The starting design is a 69-residue helical minibinder directed at an SH3 beta-barrel fold-containing protein from Bacteroides.

Target sequence: MKKNFRHDVMSLAHRIFSLAQMSWSIALKKAWLIVKLITKMHKGVASFQYQKTDGSIRSAQGTLLKSITDLLVNGNGKSNDKTVAYFDIEKQAFRCFKIENILTIA

Starting binder sequence: MSEKEKKELREVLEETMEEAKEILKEDDLSDETRKLLINFFGVQIILMGIVDGILPEENLDEYLKKFAQ

The binder lies against a helical part of the target. Its first helix runs along target Trp24, Leu28 and Trp32, its second reaches from Thr39 to Val9, and its third touches Met10 and Trp24. At the edge, binder Glu19 and Glu26 form salt bridges with target Lys36 and Lys43, respectively. All structures here, and every gain, loss or tie, come from computation rather than measurement.

The first candidate, I38F, scores level with the starting design. Neither isoleucine nor phenylalanine at this second-helix position makes steady contact with the target, so the added ring apparently has little to offer. The substitution is not kept.

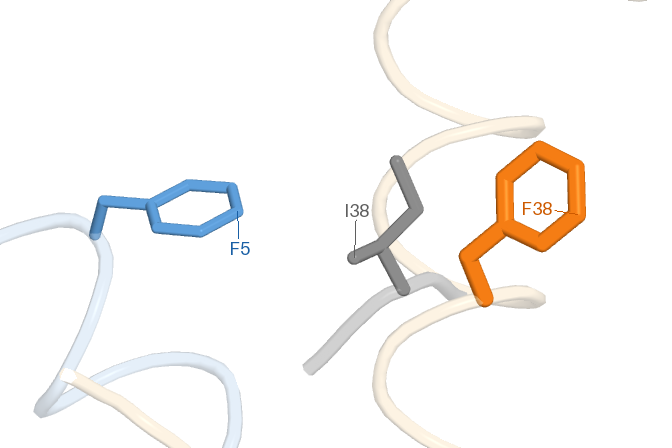
I38F near target Phe5, with the old side chain in gray, the new one in orange and target residues in blue. These views use one predicted model apiece and draw its polar contacts as dashes; a bond that most other predictions lack is treated as absent in the text.

E26M leaves predicted affinity essentially unchanged. Methionine gives up the loop's salt bridge to target Lys43 and only grazes that residue. Binder Asp28 pairs with the lysine instead, which may compensate. Glu26 stays.

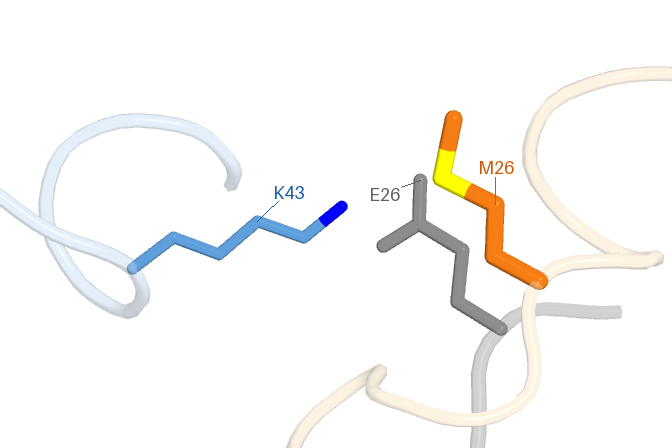
E26M beside target Lys43.

With E19V, predicted affinity falls sharply. In the first helix, Glu19 packs against target Trp32, hydrogen-bonds to it and pairs with Lys36. Valine is too short and nonpolar to reproduce this arrangement, and is less suited to a helix. The variant cannot be placed reliably on the target and is dropped.

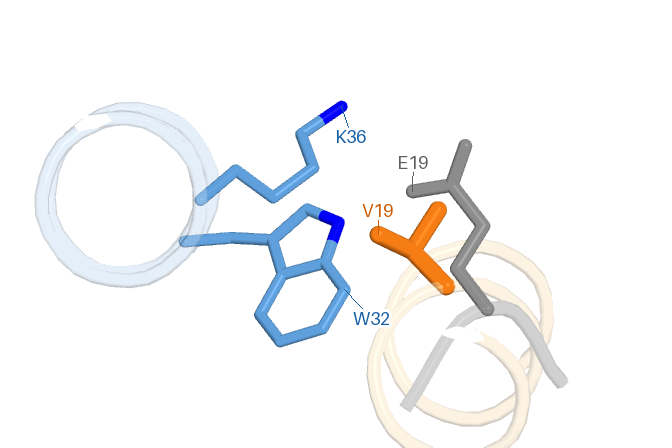
E19V laid onto the earlier design's pose, with target Trp32 and Lys36.

V12Q also scores far below the running best. Binder Val12 nestles against target Ser25, Leu28 and Lys29, where a longer, polar side chain may be hard to accommodate. That remains an inference, because the variant has no dependable modelled pose.

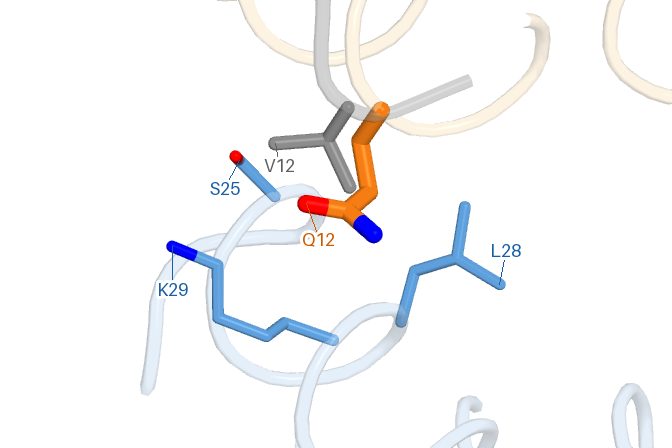
V12Q with target Ser25, Leu28 and Lys29.

For E8D with L36R, the predicted effect is neutral. Binder position 8 only brushes target Ser25 with either acid. Arg36 trades the leucine's packing on target Ile38 for a hydrogen bond to the backbone of Asn4. The binder shifts, losing packing on target Thr39, Val9 and Ala31, so gains and losses may cancel. Neither substitution is kept.

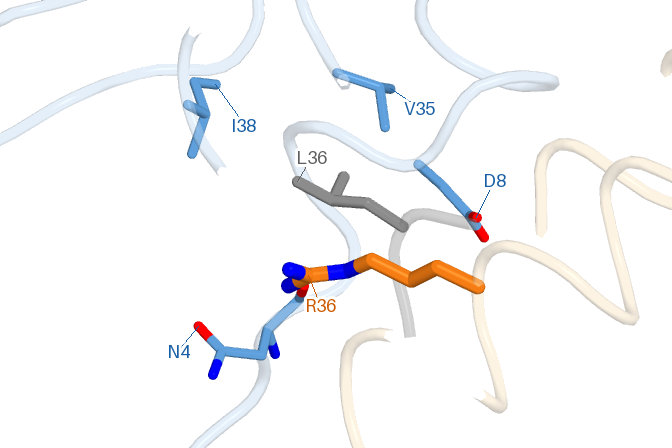
L36R with target Asn4, Asp8, Val35 and Ile38.

E19Q with K35F ties with the running best and is not retained. Gln19 preserves the packing and hydrogen bond to target Trp32 but loses the Lys36 salt bridge. Binder Phe35 reaches target Phe5 and Arg6, where the lysine had no steady partner, and binder Asp28 pairs with Lys43. Set beside E19V, this suggests that engaging Trp32 matters more than charge at position 19, although the new contacts could mask a cost.

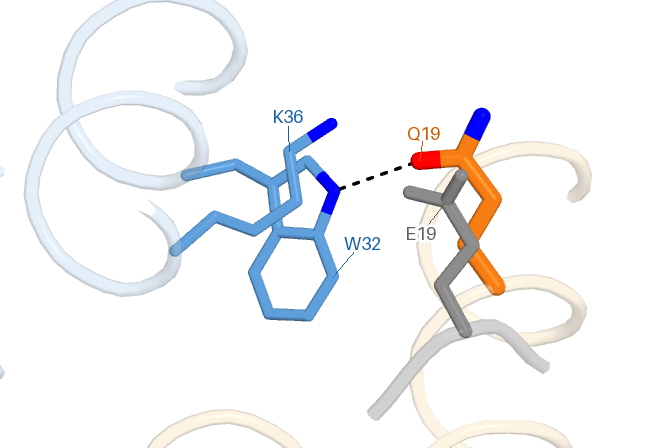
E19Q with target Trp32 and Lys36.

L9Y with D28Y is predicted to weaken binding greatly. Binder Leu9 rests on target Trp24 and Ser25, while Asp28 lies in a loop near Lys43. Tyrosine could crowd the first site and removes a complementary charge at the second, but no reliable pose emerges and the two effects cannot be separated.

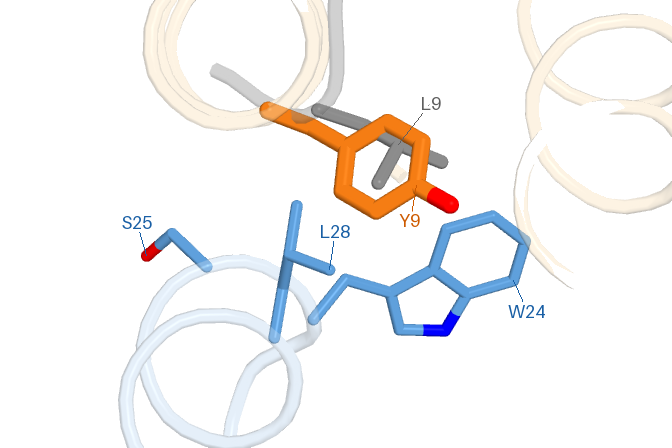
L9Y with target Trp24, Ser25 and Leu28.

E32Q makes no appreciable difference to predicted affinity. Both side chains merely skim target His42, consistent with a peripheral position where charge matters little. The starting design remains the running best.

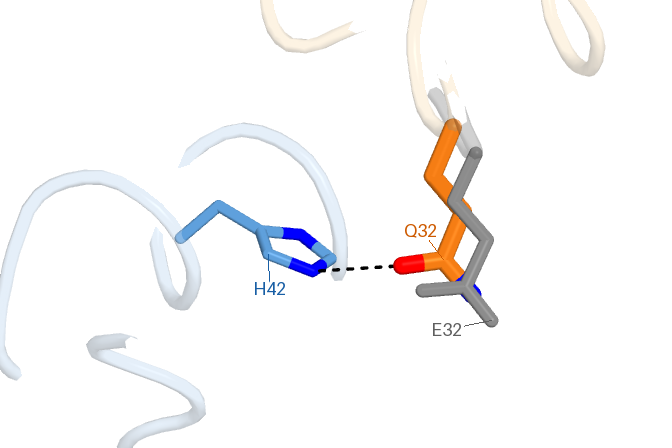
E32Q beside target His42.

N39D scores above the starting design and becomes the running best. In the second helix, Asp39 keeps the asparagine's packing on target Val9 but no longer packs on Arg6. Elsewhere, binder Asp28 forms a salt bridge with Lys43, and the backbone of binder Gln69 hydrogen-bonds to Arg6. A negative charge may suit this basic stretch of the target, though Asp39 makes no salt bridge itself and the local contacts do not explain the gain.

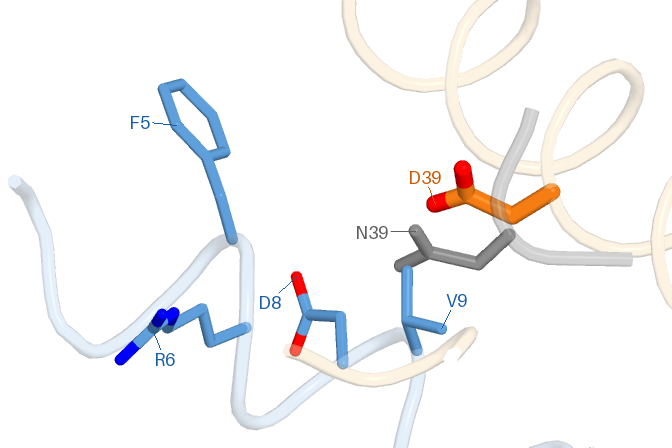
N39D with target Phe5, Arg6, Asp8 and Val9.

A20V is expected neither to help nor to hurt. Valine packs on target Trp32 just as alanine does. Binder Leu36 gains contact with target Val9, while the Gln69 hydrogen bond disappears. A little extra bulk seems to be tolerated without benefit, and the substitution is set aside.

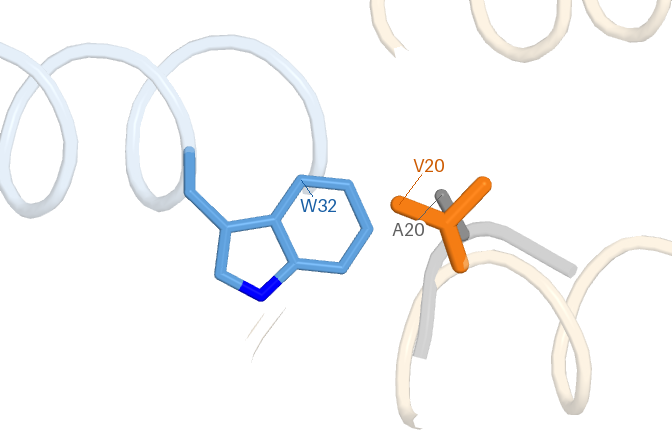
A20V against target Trp32.

Predicted affinity rises with A20R and L60F, and both are carried forward. Arg20 still packs on target Trp32. In the third helix, Phe60 retains the leucine's contact with target Trp24 and extends to Phe17, plausibly because a broad ring fits well between these aromatic residues. Binder Glu57 now hydrogen-bonds to Trp24, Asp39 hydrogen-bonds to the Val9 backbone and Glu32 touches His42, while the Asp28 salt bridge and Gln69 hydrogen bond are lost. Neither substitution is tested alone, so the credit belongs to the pair.

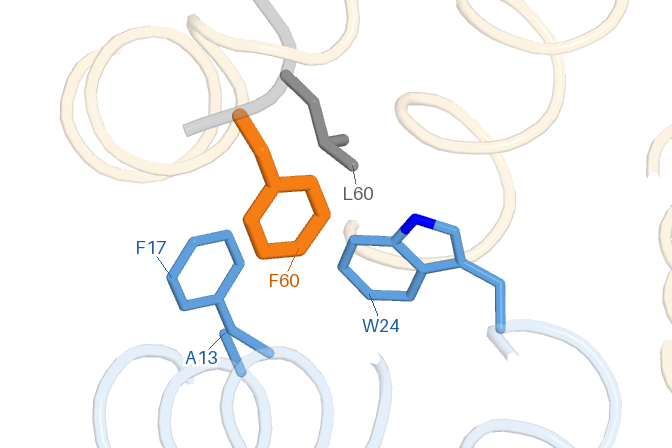
L60F with target Ala13, Phe17 and Trp24.

The predicted effect of L9F with A68D is strongly negative. Phe9 keeps the leucine's contacts with target Trp24 and Leu28 and adds a backbone hydrogen bond to Ser25. Near the binder's C-terminus, Ala68 packs on target Arg6 and Val9, whereas Asp68 only grazes Arg6 and Met10. New peripheral contacts appear, but binder Val12, Asp39 and Val43 each lose an interaction. Bulk at position 9, charge beside a nonpolar patch, or both may be responsible, and neither substitution is kept.

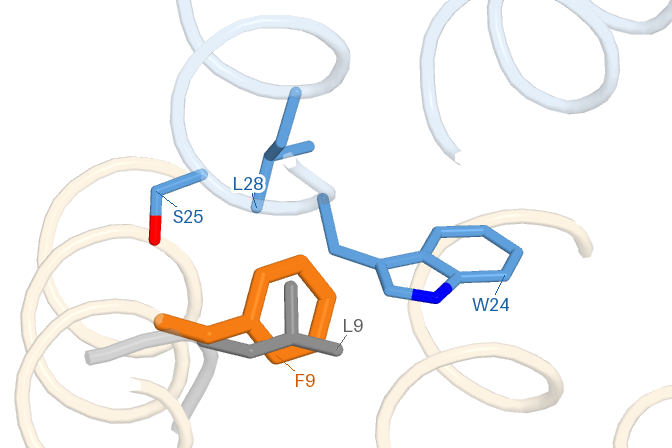
L9F with target Trp24, Ser25 and Leu28.

E19M with L36V is expected to hurt considerably, and it yields no trustworthy pose. Methionine has the length of binder Glu19 but cannot replace its polar interactions with target Trp32 and Lys36. Valine shortens a side chain that packs on target Val35 and Ile38. The result echoes E19V, although L36V may contribute.

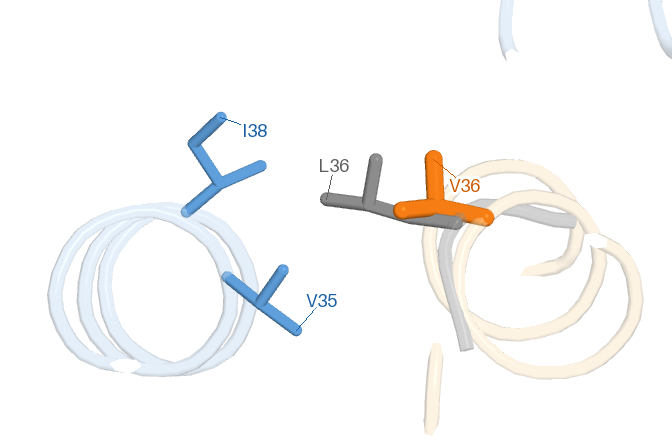
L36V laid onto the earlier design's pose, with target Val35 and Ile38.

E8Y with A68D scores far below the running best, again without a reliable placement. Binder Glu8 hardly reaches target Ser25, while Ala68 sits against Arg6 and Val9. Aspartate at position 68 has now appeared in two sharply disfavored candidates, which makes it the likelier culprit without isolating its effect.

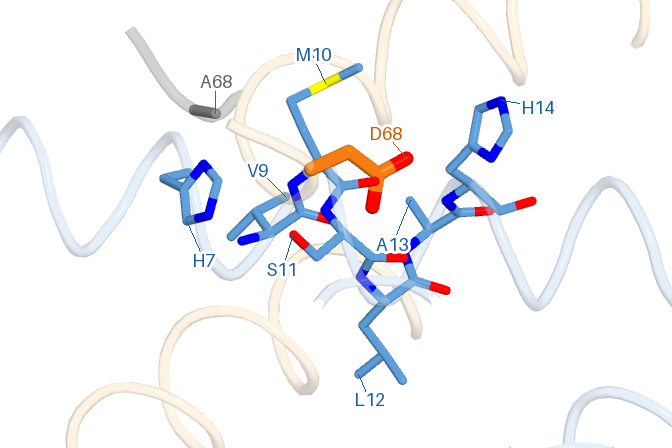
A68D laid onto the earlier design's pose, with nearby target residues including Val9, Met10 and Ala13.

T16V with D28V is predicted to weaken binding and is discarded. Val16 packs on target Trp32 as the threonine does, but Val28 loses even the aspartate's slight contact with Lys43. Some packing is gained elsewhere, while the hydrogen bond from binder Asp39 and the contact between binder Lys65 and target Met10 vanish. Removing an acid near the lysine is a plausible cost, though either substitution could be involved.

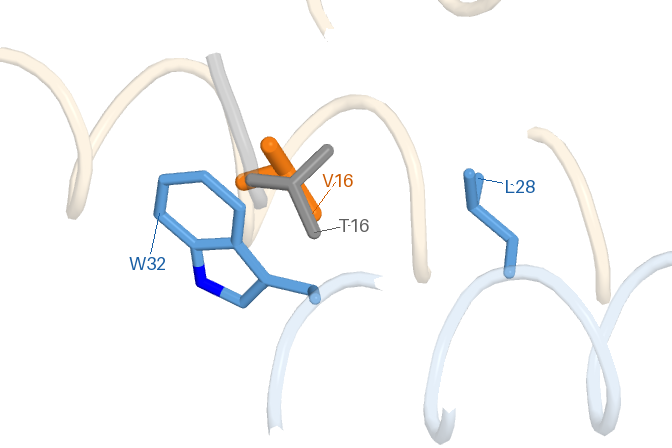
T16V with target Leu28 and Trp32.

T33S with D61L is predicted to strengthen binding, and the pair is adopted. Binder Ser33 keeps the packing on target Thr39 and adds a hydrogen bond to His42. Where Asp61 scarcely reaches target Phe17, Leu61 lies across Ala13, His14 and Phe17, a largely nonpolar surface that should suit leucine better than a carboxylate. Binder Asp28 regains its salt bridge and Ile23 reaches target Lys36, while Asp39 loses its hydrogen bond and Val43 and Ala68 lose some packing. The share due to each substitution is unresolved.

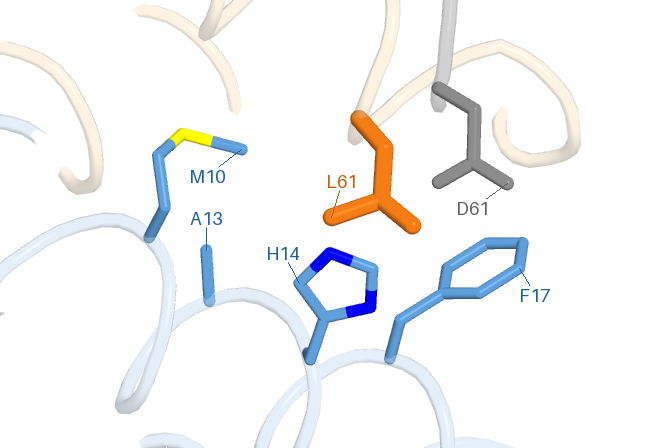
D61L with target Met10, Ala13, His14 and Phe17.

This candidate is the best overall. It carries A20R, T33S, N39D, L60F and D61L, has a confidently modelled interface, and scores far above the starting design.

Final binder sequence: MSEKEKKELREVLEETMEERKEILKEDDLSDESRKLLIDFFGVQIILMGIVDGILPEENFLEYLKKFAQ

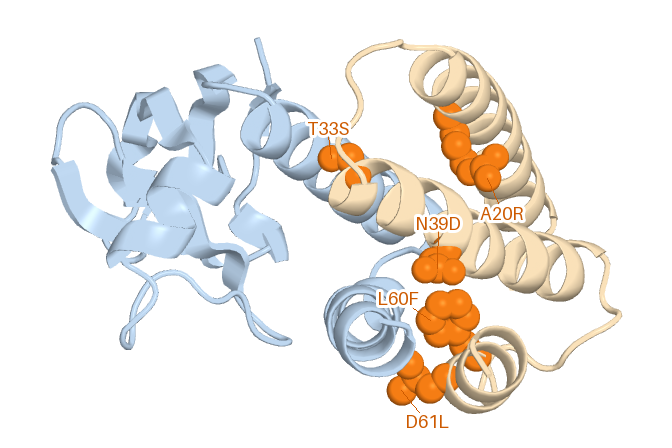
The final complex, with the target in pale blue, the binder in pale orange and side chains that differ from the start as orange spheres.

The predictions favor a binder that covers the target's nonpolar helical surface and meets its edges with polar groups. Binder Leu9, Val12, Leu13, Leu37, Phe40 and Leu47 form the core against target Trp24, Leu28, Trp32 and Val35, with compact aliphatic side chains apparently preferred at positions 9 and 12. Position 19 appears to need a long polar side chain, glutamate or glutamine, that can hydrogen-bond to Trp32, whereas position 20 tolerates varied sizes. Phenylalanine at 60 and leucine at 61 cover the patch around target Phe17, and serine at 33 reaches His42, although each is tested only as part of a pair. Aspartate is favored at 39, and an acid near target Lys43 seems worth keeping.

The clearest things to avoid are valine at 19 and glutamine at 12. Paired substitutions also caution against methionine at 19, aromatic rings at 9, aspartate at 68 and uncharged replacements for Asp28. The changes tried at positions 32 and 38, which make little direct contact, offer no predicted benefit.